How does a small protein grip a surface that mixes exposed hydrophobic side chains with charged loops and open backbone? That is the problem posed by this site on a ChrR-like cupin domain-containing protein from Pseudomonadota. All structures and binding outcomes here are computed, with nothing measured.

Target: MNSNLAALSVVFAIGCLGSSTGWAEPGDYIMVTPKDIKWADNPALPKGAKTAVIQGDPKVGPYIVRVKLPPNYIIPAHTHPDERTVTVISGTWYHGDGDKFDAAKLHEFPAGSIFGEGHVRHFGASKGTEVILQVEGPGPNGIDYVNPADDPRKK

Starting binder, a 77-residue minibinder: SALSDELFEVQAYLVGKDKLRDPKTGQLMGEFDEDGNSKLTPEEQKEMEDAMDPEDRAAFRRYLELRRLVAAEEKAA

Predicted structure:
């Protein structure tokens, strides 16, 4: 079974004058189940993280994204260009504020938790379970590491 | 599990001191195959260990062991 769906054409189902048929336009609302989510490697995070765009364009505006993090994983200290809301969909995420990763400053966020993050320097970790986070923000989505050596995009 | 909890603590200790970064790739937590074996060459591992004090070196060796033990535990589950 080929991994590529014909989903490339979904964005272009707009040929009509919006309301001329009385039907909702593609993209007027989202209808996504877990199996519809298309995970991709995220080169901006330490190896092993995956990301999926659920709604919007994170580069320029409002978005909903999901992030899948393996067990025993650390995101070192960083900031974001926007203030965003994080929901823990599954697993338990550990999150703390500071300039450098420090396990003593982590707070536990089990599935169902909601917390904010953005310009304040912070870090996170998972323990023995995979974690799925949902992130919603006004955009742009991005990440800036406190220590440049932690940025996997830089060599 | 108790092994996963120990792995978390040892990893957090070493990451906090920047002792796990892969010298080739820069990956913060190192790189491992599906069996939990480190992708470091013997030469790379020696270089990293030689730069550590005895406490950090012991933690680093335990980390490599825990990666294998946790991988084995996950396959058995």

Each round makes replacements in the parent, the best binder so far.

Q: Binder Phe8, in helix 1, rests against target Ala125, Ser126 and Lys127, and loop residue Met29 against target Tyr73 and Ile74. Is F8R with M29S a favourable change?

A: No, it is predicted to be very unfavourable. The variant has no reliable modelled placement on the target. Losing hydrophobic packing in both places is a plausible cause, though the replacements cannot be judged separately.

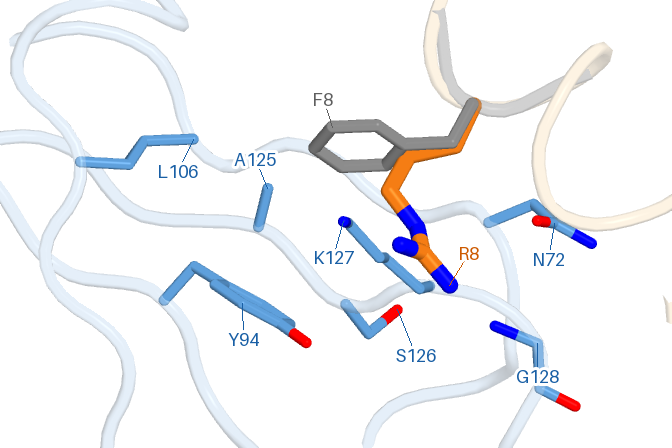
F8R, overlaid on the parent's pose near target Ala125, Ser126 and Lys127, with the old side chain gray, the new one orange and target residues blue. These views use one predicted model apiece and draw its polar contacts as dashes; the text counts only contacts that most of the models share.

Q: The binder's loop residue Leu28 lies against target Ile74 and Pro76. Would L28S make a stronger or a weaker candidate?

A: Weaker, by the prediction. Ser28 only grazes target Pro76 and Asp150. A small polar side chain probably cannot cover this nonpolar patch.

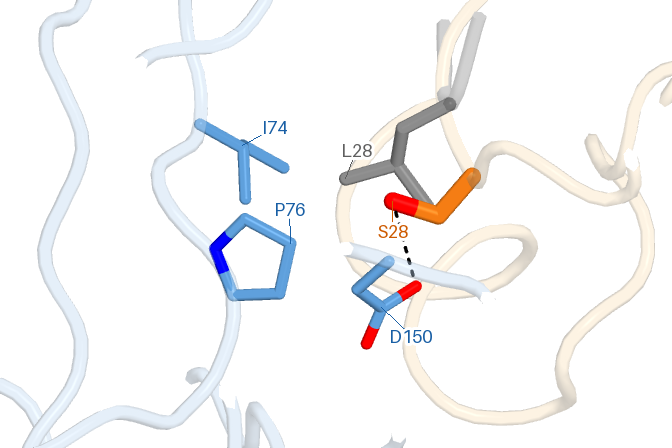
L28S with target Ile74, Pro76 and Asp150.

Q: Binder Gln27, in the loop, hydrogen-bonds to the backbone of target Lys47, and Arg67, in helix 3, to that of target Asn72. Is the binder improved by Q27Y with R67V?

A: It appears not; predicted binding worsens greatly. Tyr27 settles against target Pro152 and Lys155, Val67 makes no lasting contact, and binder Met29 leaves target Tyr73 and Ile74. The new packing seemingly cannot repay the lost hydrogen bonds and loop contacts.

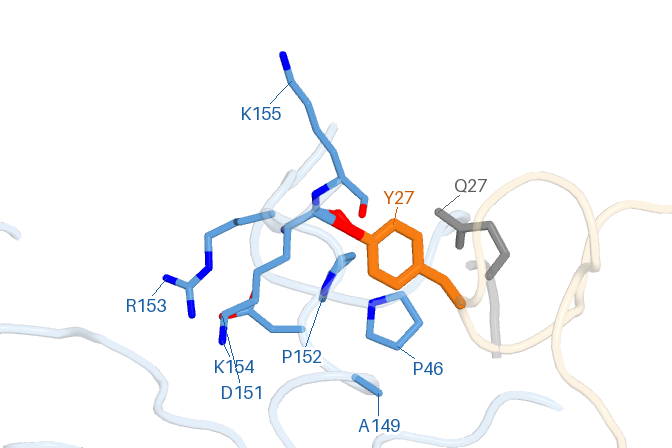
Q27Y with target Pro152 and Lys155.

Q: Binder Leu28 covers target Ile74 and Pro76, while Glu31, also in the loop, forms a salt bridge with target Lys47. Do L28M and E31K together raise binding?

A: They don't; they lower it in the model. Met28 keeps leucine's contacts and adds target Pro46, but Lys31 finds no partner. Reversing the charge that paired with Lys47 is the likelier culprit, although it is not tested alone.

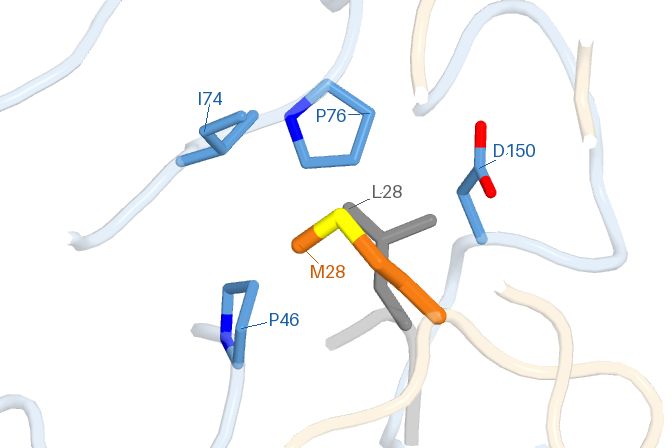
L28M with target Pro46, Ile74 and Pro76.

Q: What is L28K likely to do, putting a charge where binder Leu28 meets target Ile74 and Pro76?

A: Likely diminish binding, the model says. Lys28 merely brushes Ile74, and neighbouring binder Met29 loses its packing. As with serine, a polar group seems a poor match for this patch.

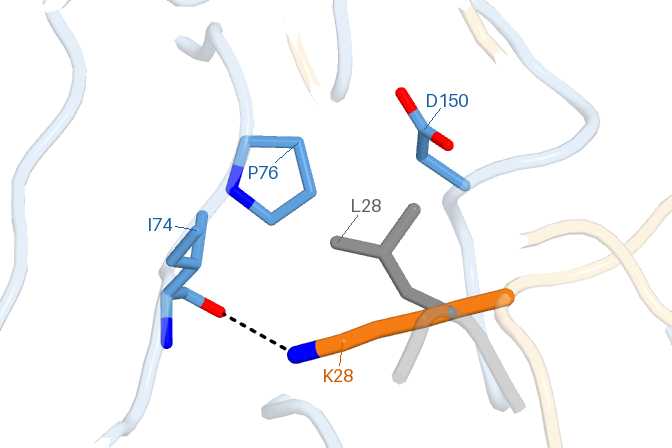
L28K with target Ile74, Pro76 and Asp150.

Q: Binder Gln11, in helix 1, hydrogen-bonds to the backbone of target Asn72 and leans on Ile74, which binder Met29 touches along with target Tyr73. Is Q11N with M29F favourable?

A: No, it is computed to be unfavourable. Asn11 hardly reaches its partners, and Phe29 has no stable contact. The shorter amide may fall short, or the rigid ring may not fit where flexible methionine does.

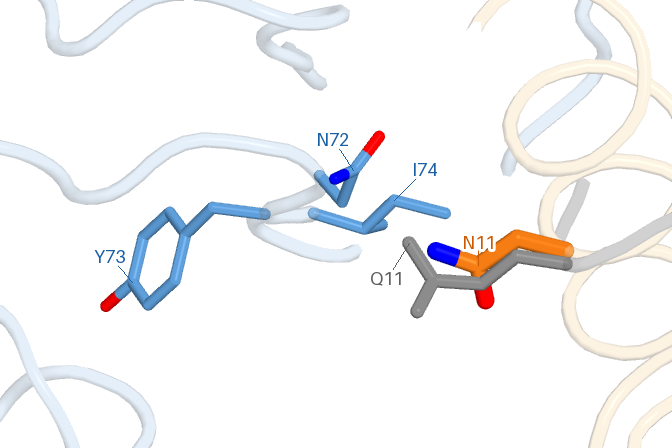
Q11N with target Asn72, Tyr73 and Ile74.

Q: The binder's loop residue Arg21 lies against target Ala149, hydrogen-bonds to its backbone and forms a salt bridge with target Asp150. Would R21Q be stronger or weaker?

A: Weaker, the model suggests. Gln21 only skims Asp150. Being shorter and neutral, it presumably cannot reproduce arginine's combination of reach, hydrogen bonding and charge.

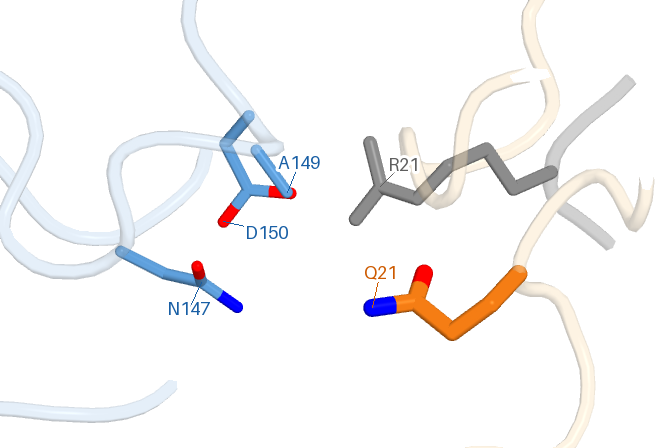
R21Q with target Asn147, Ala149 and Asp150.

Q: Is the binder improved by R21D, which reverses the charge facing target Ala149 and Asp150?

A: It appears not; modelled binding is far worse. Asp21 loses arginine's interactions and sits near the negative Asp150, probably adding repulsion.

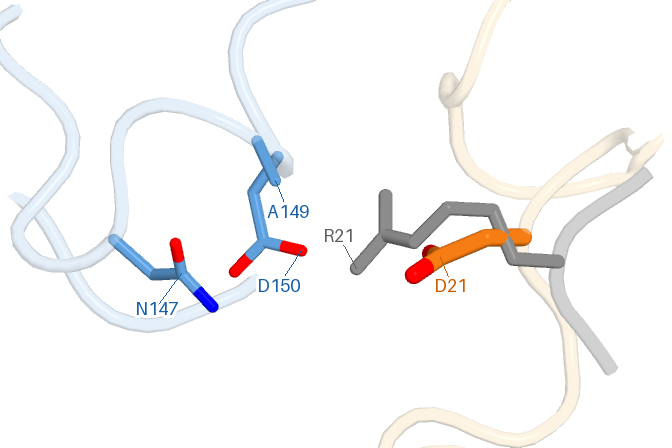
R21D with target Asn147, Ala149 and Asp150.

Q: Binder Lys19, in the loop, has no regular target partner, while Arg21 holds target Ala149 and Asp150. Does K19A with R21F raise binding?

A: It doesn't; it lowers predicted binding sharply. Ala19 stays out of contact, and Phe21 lies against both target residues without a hydrogen bond or salt bridge. Bulk alone seems insufficient, though K19A may contribute.

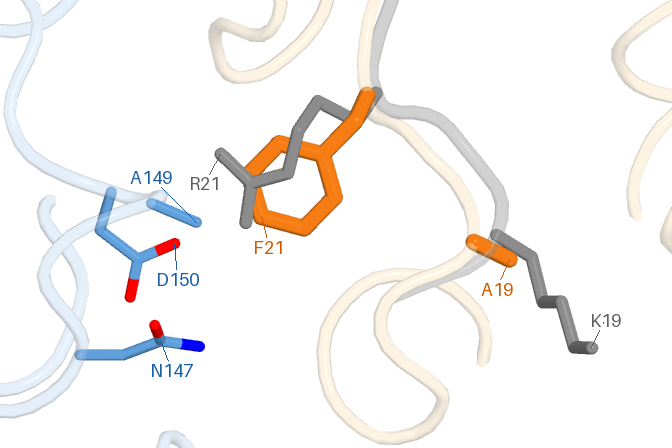
R21F and K19A, with target Asn147, Ala149 and Asp150.

Q: Binder Arg21 pairs with target Asp150, and binder Glu31 with target Lys47. What is R21D with E31T likely to do?

A: Likely diminish binding greatly, as modelled. Asp21 finds a salt bridge with target Lys155, while Thr31 holds nothing. The new pairing apparently cannot replace the original ones.

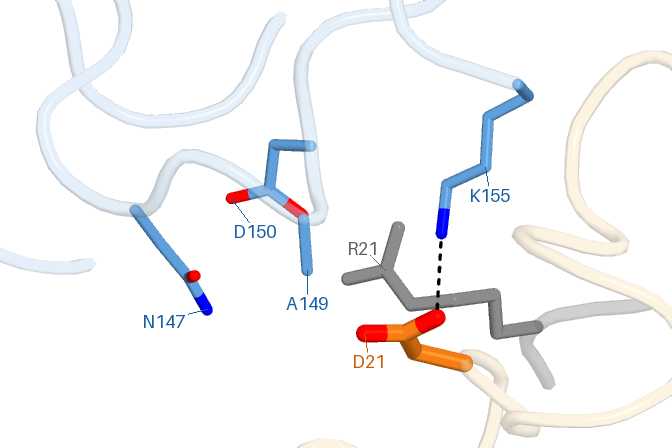
R21D with target Ala149, Asp150 and Lys155.

Q: Is R21V, a small hydrophobic replacement for the binder arginine on target Ala149 and Asp150, favourable?

A: No, the prediction is strongly unfavourable. Val21 keeps no hold on the target, probably because it lacks both length and polar groups.

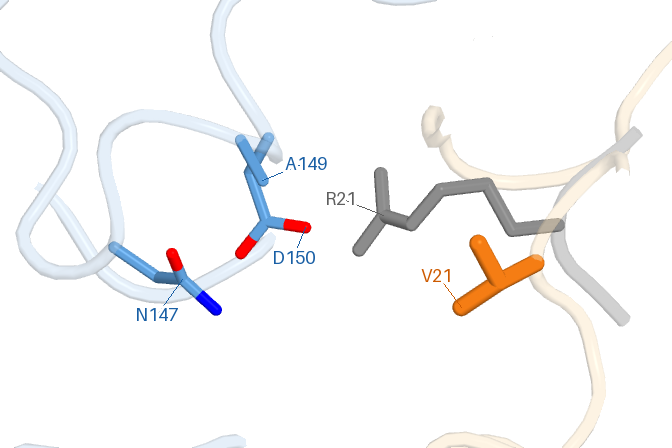
R21V with target Asn147, Ala149 and Asp150.

Q: Binder Gln27 hydrogen-bonds to the backbone of target Lys47, and Glu74, in helix 3, just brushes target Pro71. Would Q27N with E74R be stronger or weaker?

A: Stronger, by the prediction, and this becomes the parent. Asn27 only grazes Lys47, but Arg74 rests against Pro71 and hydrogen-bonds to target Asn72. Arginine's long, hydrogen-donating side chain plausibly explains the gain, though neither replacement is tested alone.

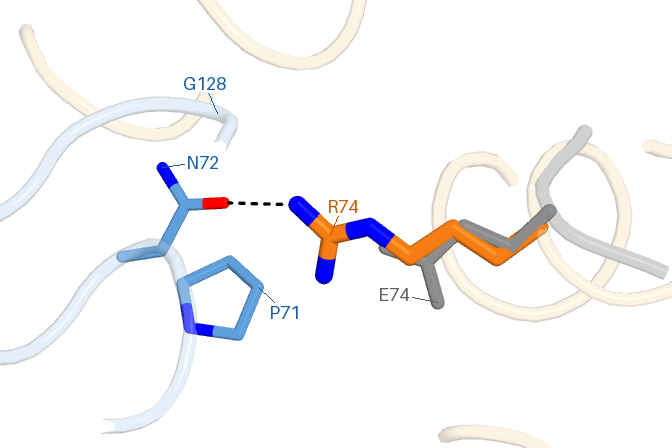
E74R with target Pro71, Asn72 and Gly128.

Q: Binder Tyr13, in helix 1, makes no lasting target contact. Is the binder improved by Y13K?

A: It appears so in the model, and Y13K is carried forward. Lys13 makes no lasting contact either, so the interface contacts do not explain the gain.

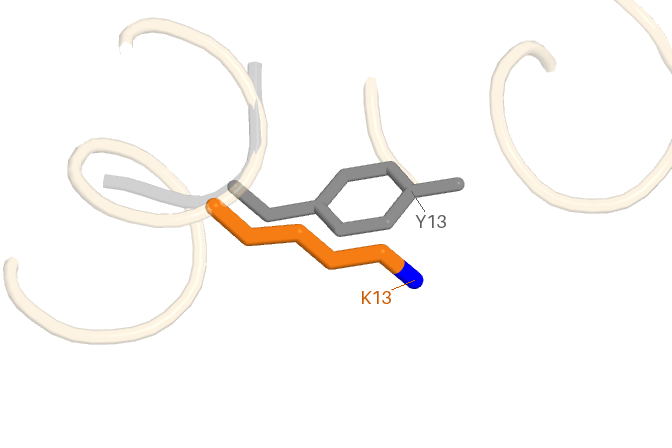
Y13K, with no target residue near enough to draw.

Q: The binder's loop residue Gly26 skims target Ala149, while Arg74 engages target Pro71 and Asn72. Does G26E with R74V raise binding?

A: It doesn't; computed binding falls. Glu26 only brushes target Ala149, Lys154 and Lys155, and Val74 loses arginine's contacts. This fits a useful role for Arg74, but removing glycine could also strain the loop.

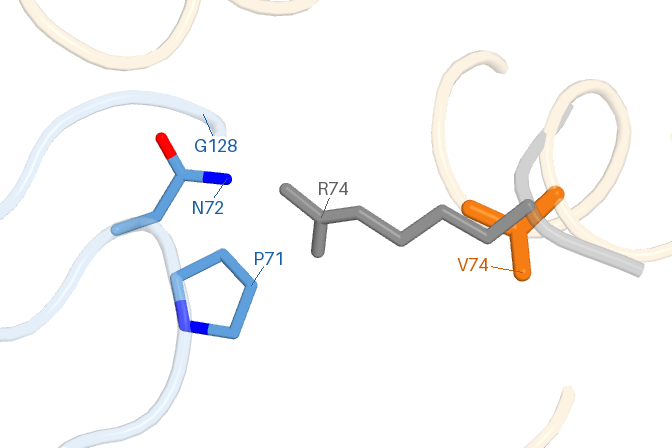
R74V with target Pro71, Asn72 and Gly128.

Q: Binder Glu47, in helix 2, has no regular target partner. What is E47Q likely to do?

A: Likely nothing; predicted binding is about the same, and the parent stays. Gln47 also stays clear of the target, so the charge here probably matters little.

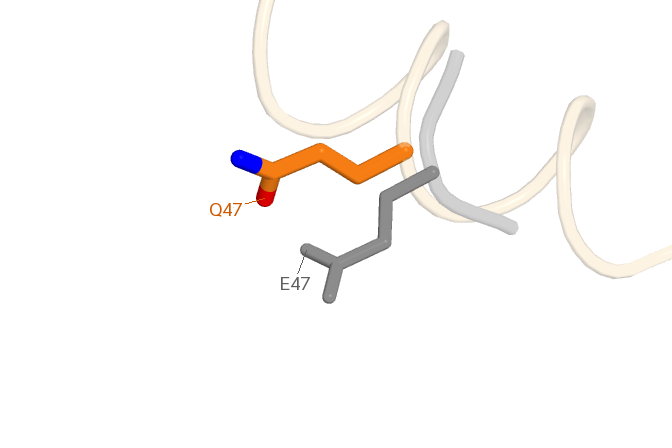
E47Q, with no target residue near enough to draw.

Q: Binder Arg21 holds target Ala149 and Asp150, while loop residue Thr25 has no stable contact. Is R21K with T25K favourable?

A: No, it is predicted to be very unfavourable. Lys21 keeps the salt bridge to Asp150 but loses its hold on Ala149, and Lys25 finds no partner. Positive charge alone may not substitute for arginine's flat guanidinium group, although T25K could share the blame.

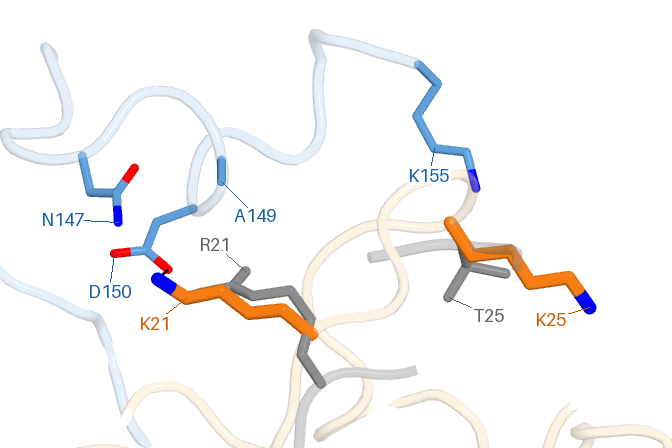
R21K and T25K, with target Ala149, Asp150 and Lys155.

The best design overall carries Y13K, Q27N and E74R. It is predicted to bind better than the start, with a confidently modelled interface.

Final binder: SALSDELFEVQAKLVGKDKLRDPKTGNLMGEFDEDGNSKLTPEEQKEMEDAMDPEDRAAFRRYLELRRLVAAERKAA

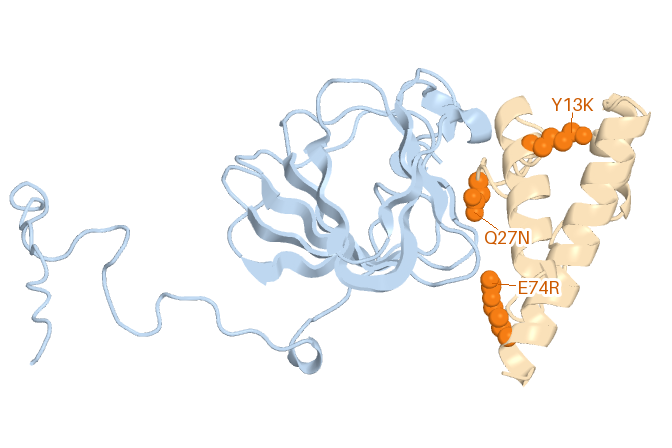
The final complex, with the target pale blue, the binder pale orange and side chains that differ from the start as orange spheres.

So what does this target want? The predictions favor a hydrophobic centre: binder Ala12 and Val15 on target Phe101, Val15 and Met29 on target Ile74, Leu28 on target Pro76, and Phe8 along target Ser126 and Lys127. Of these, only Leu28 is replaced alone, and it fares better than serine or lysine.

Around that centre, they favor long polar side chains that reach their partners. The clearest is binder Arg21 on target Ala149 and Asp150, where every alternative tried fares worse. Paired replacements give more tentative support to binder Gln11 and Arg74 at target Asn72, and to binder Glu31 opposite target Lys47. Away from the interface, lysine is preferred to tyrosine at binder position 13.

The predictions argue against polar residues at binder position 28, acids facing target Asp150, and shortening side chains that hydrogen-bond to the target, with Q27N, made alongside E74R, as the exception.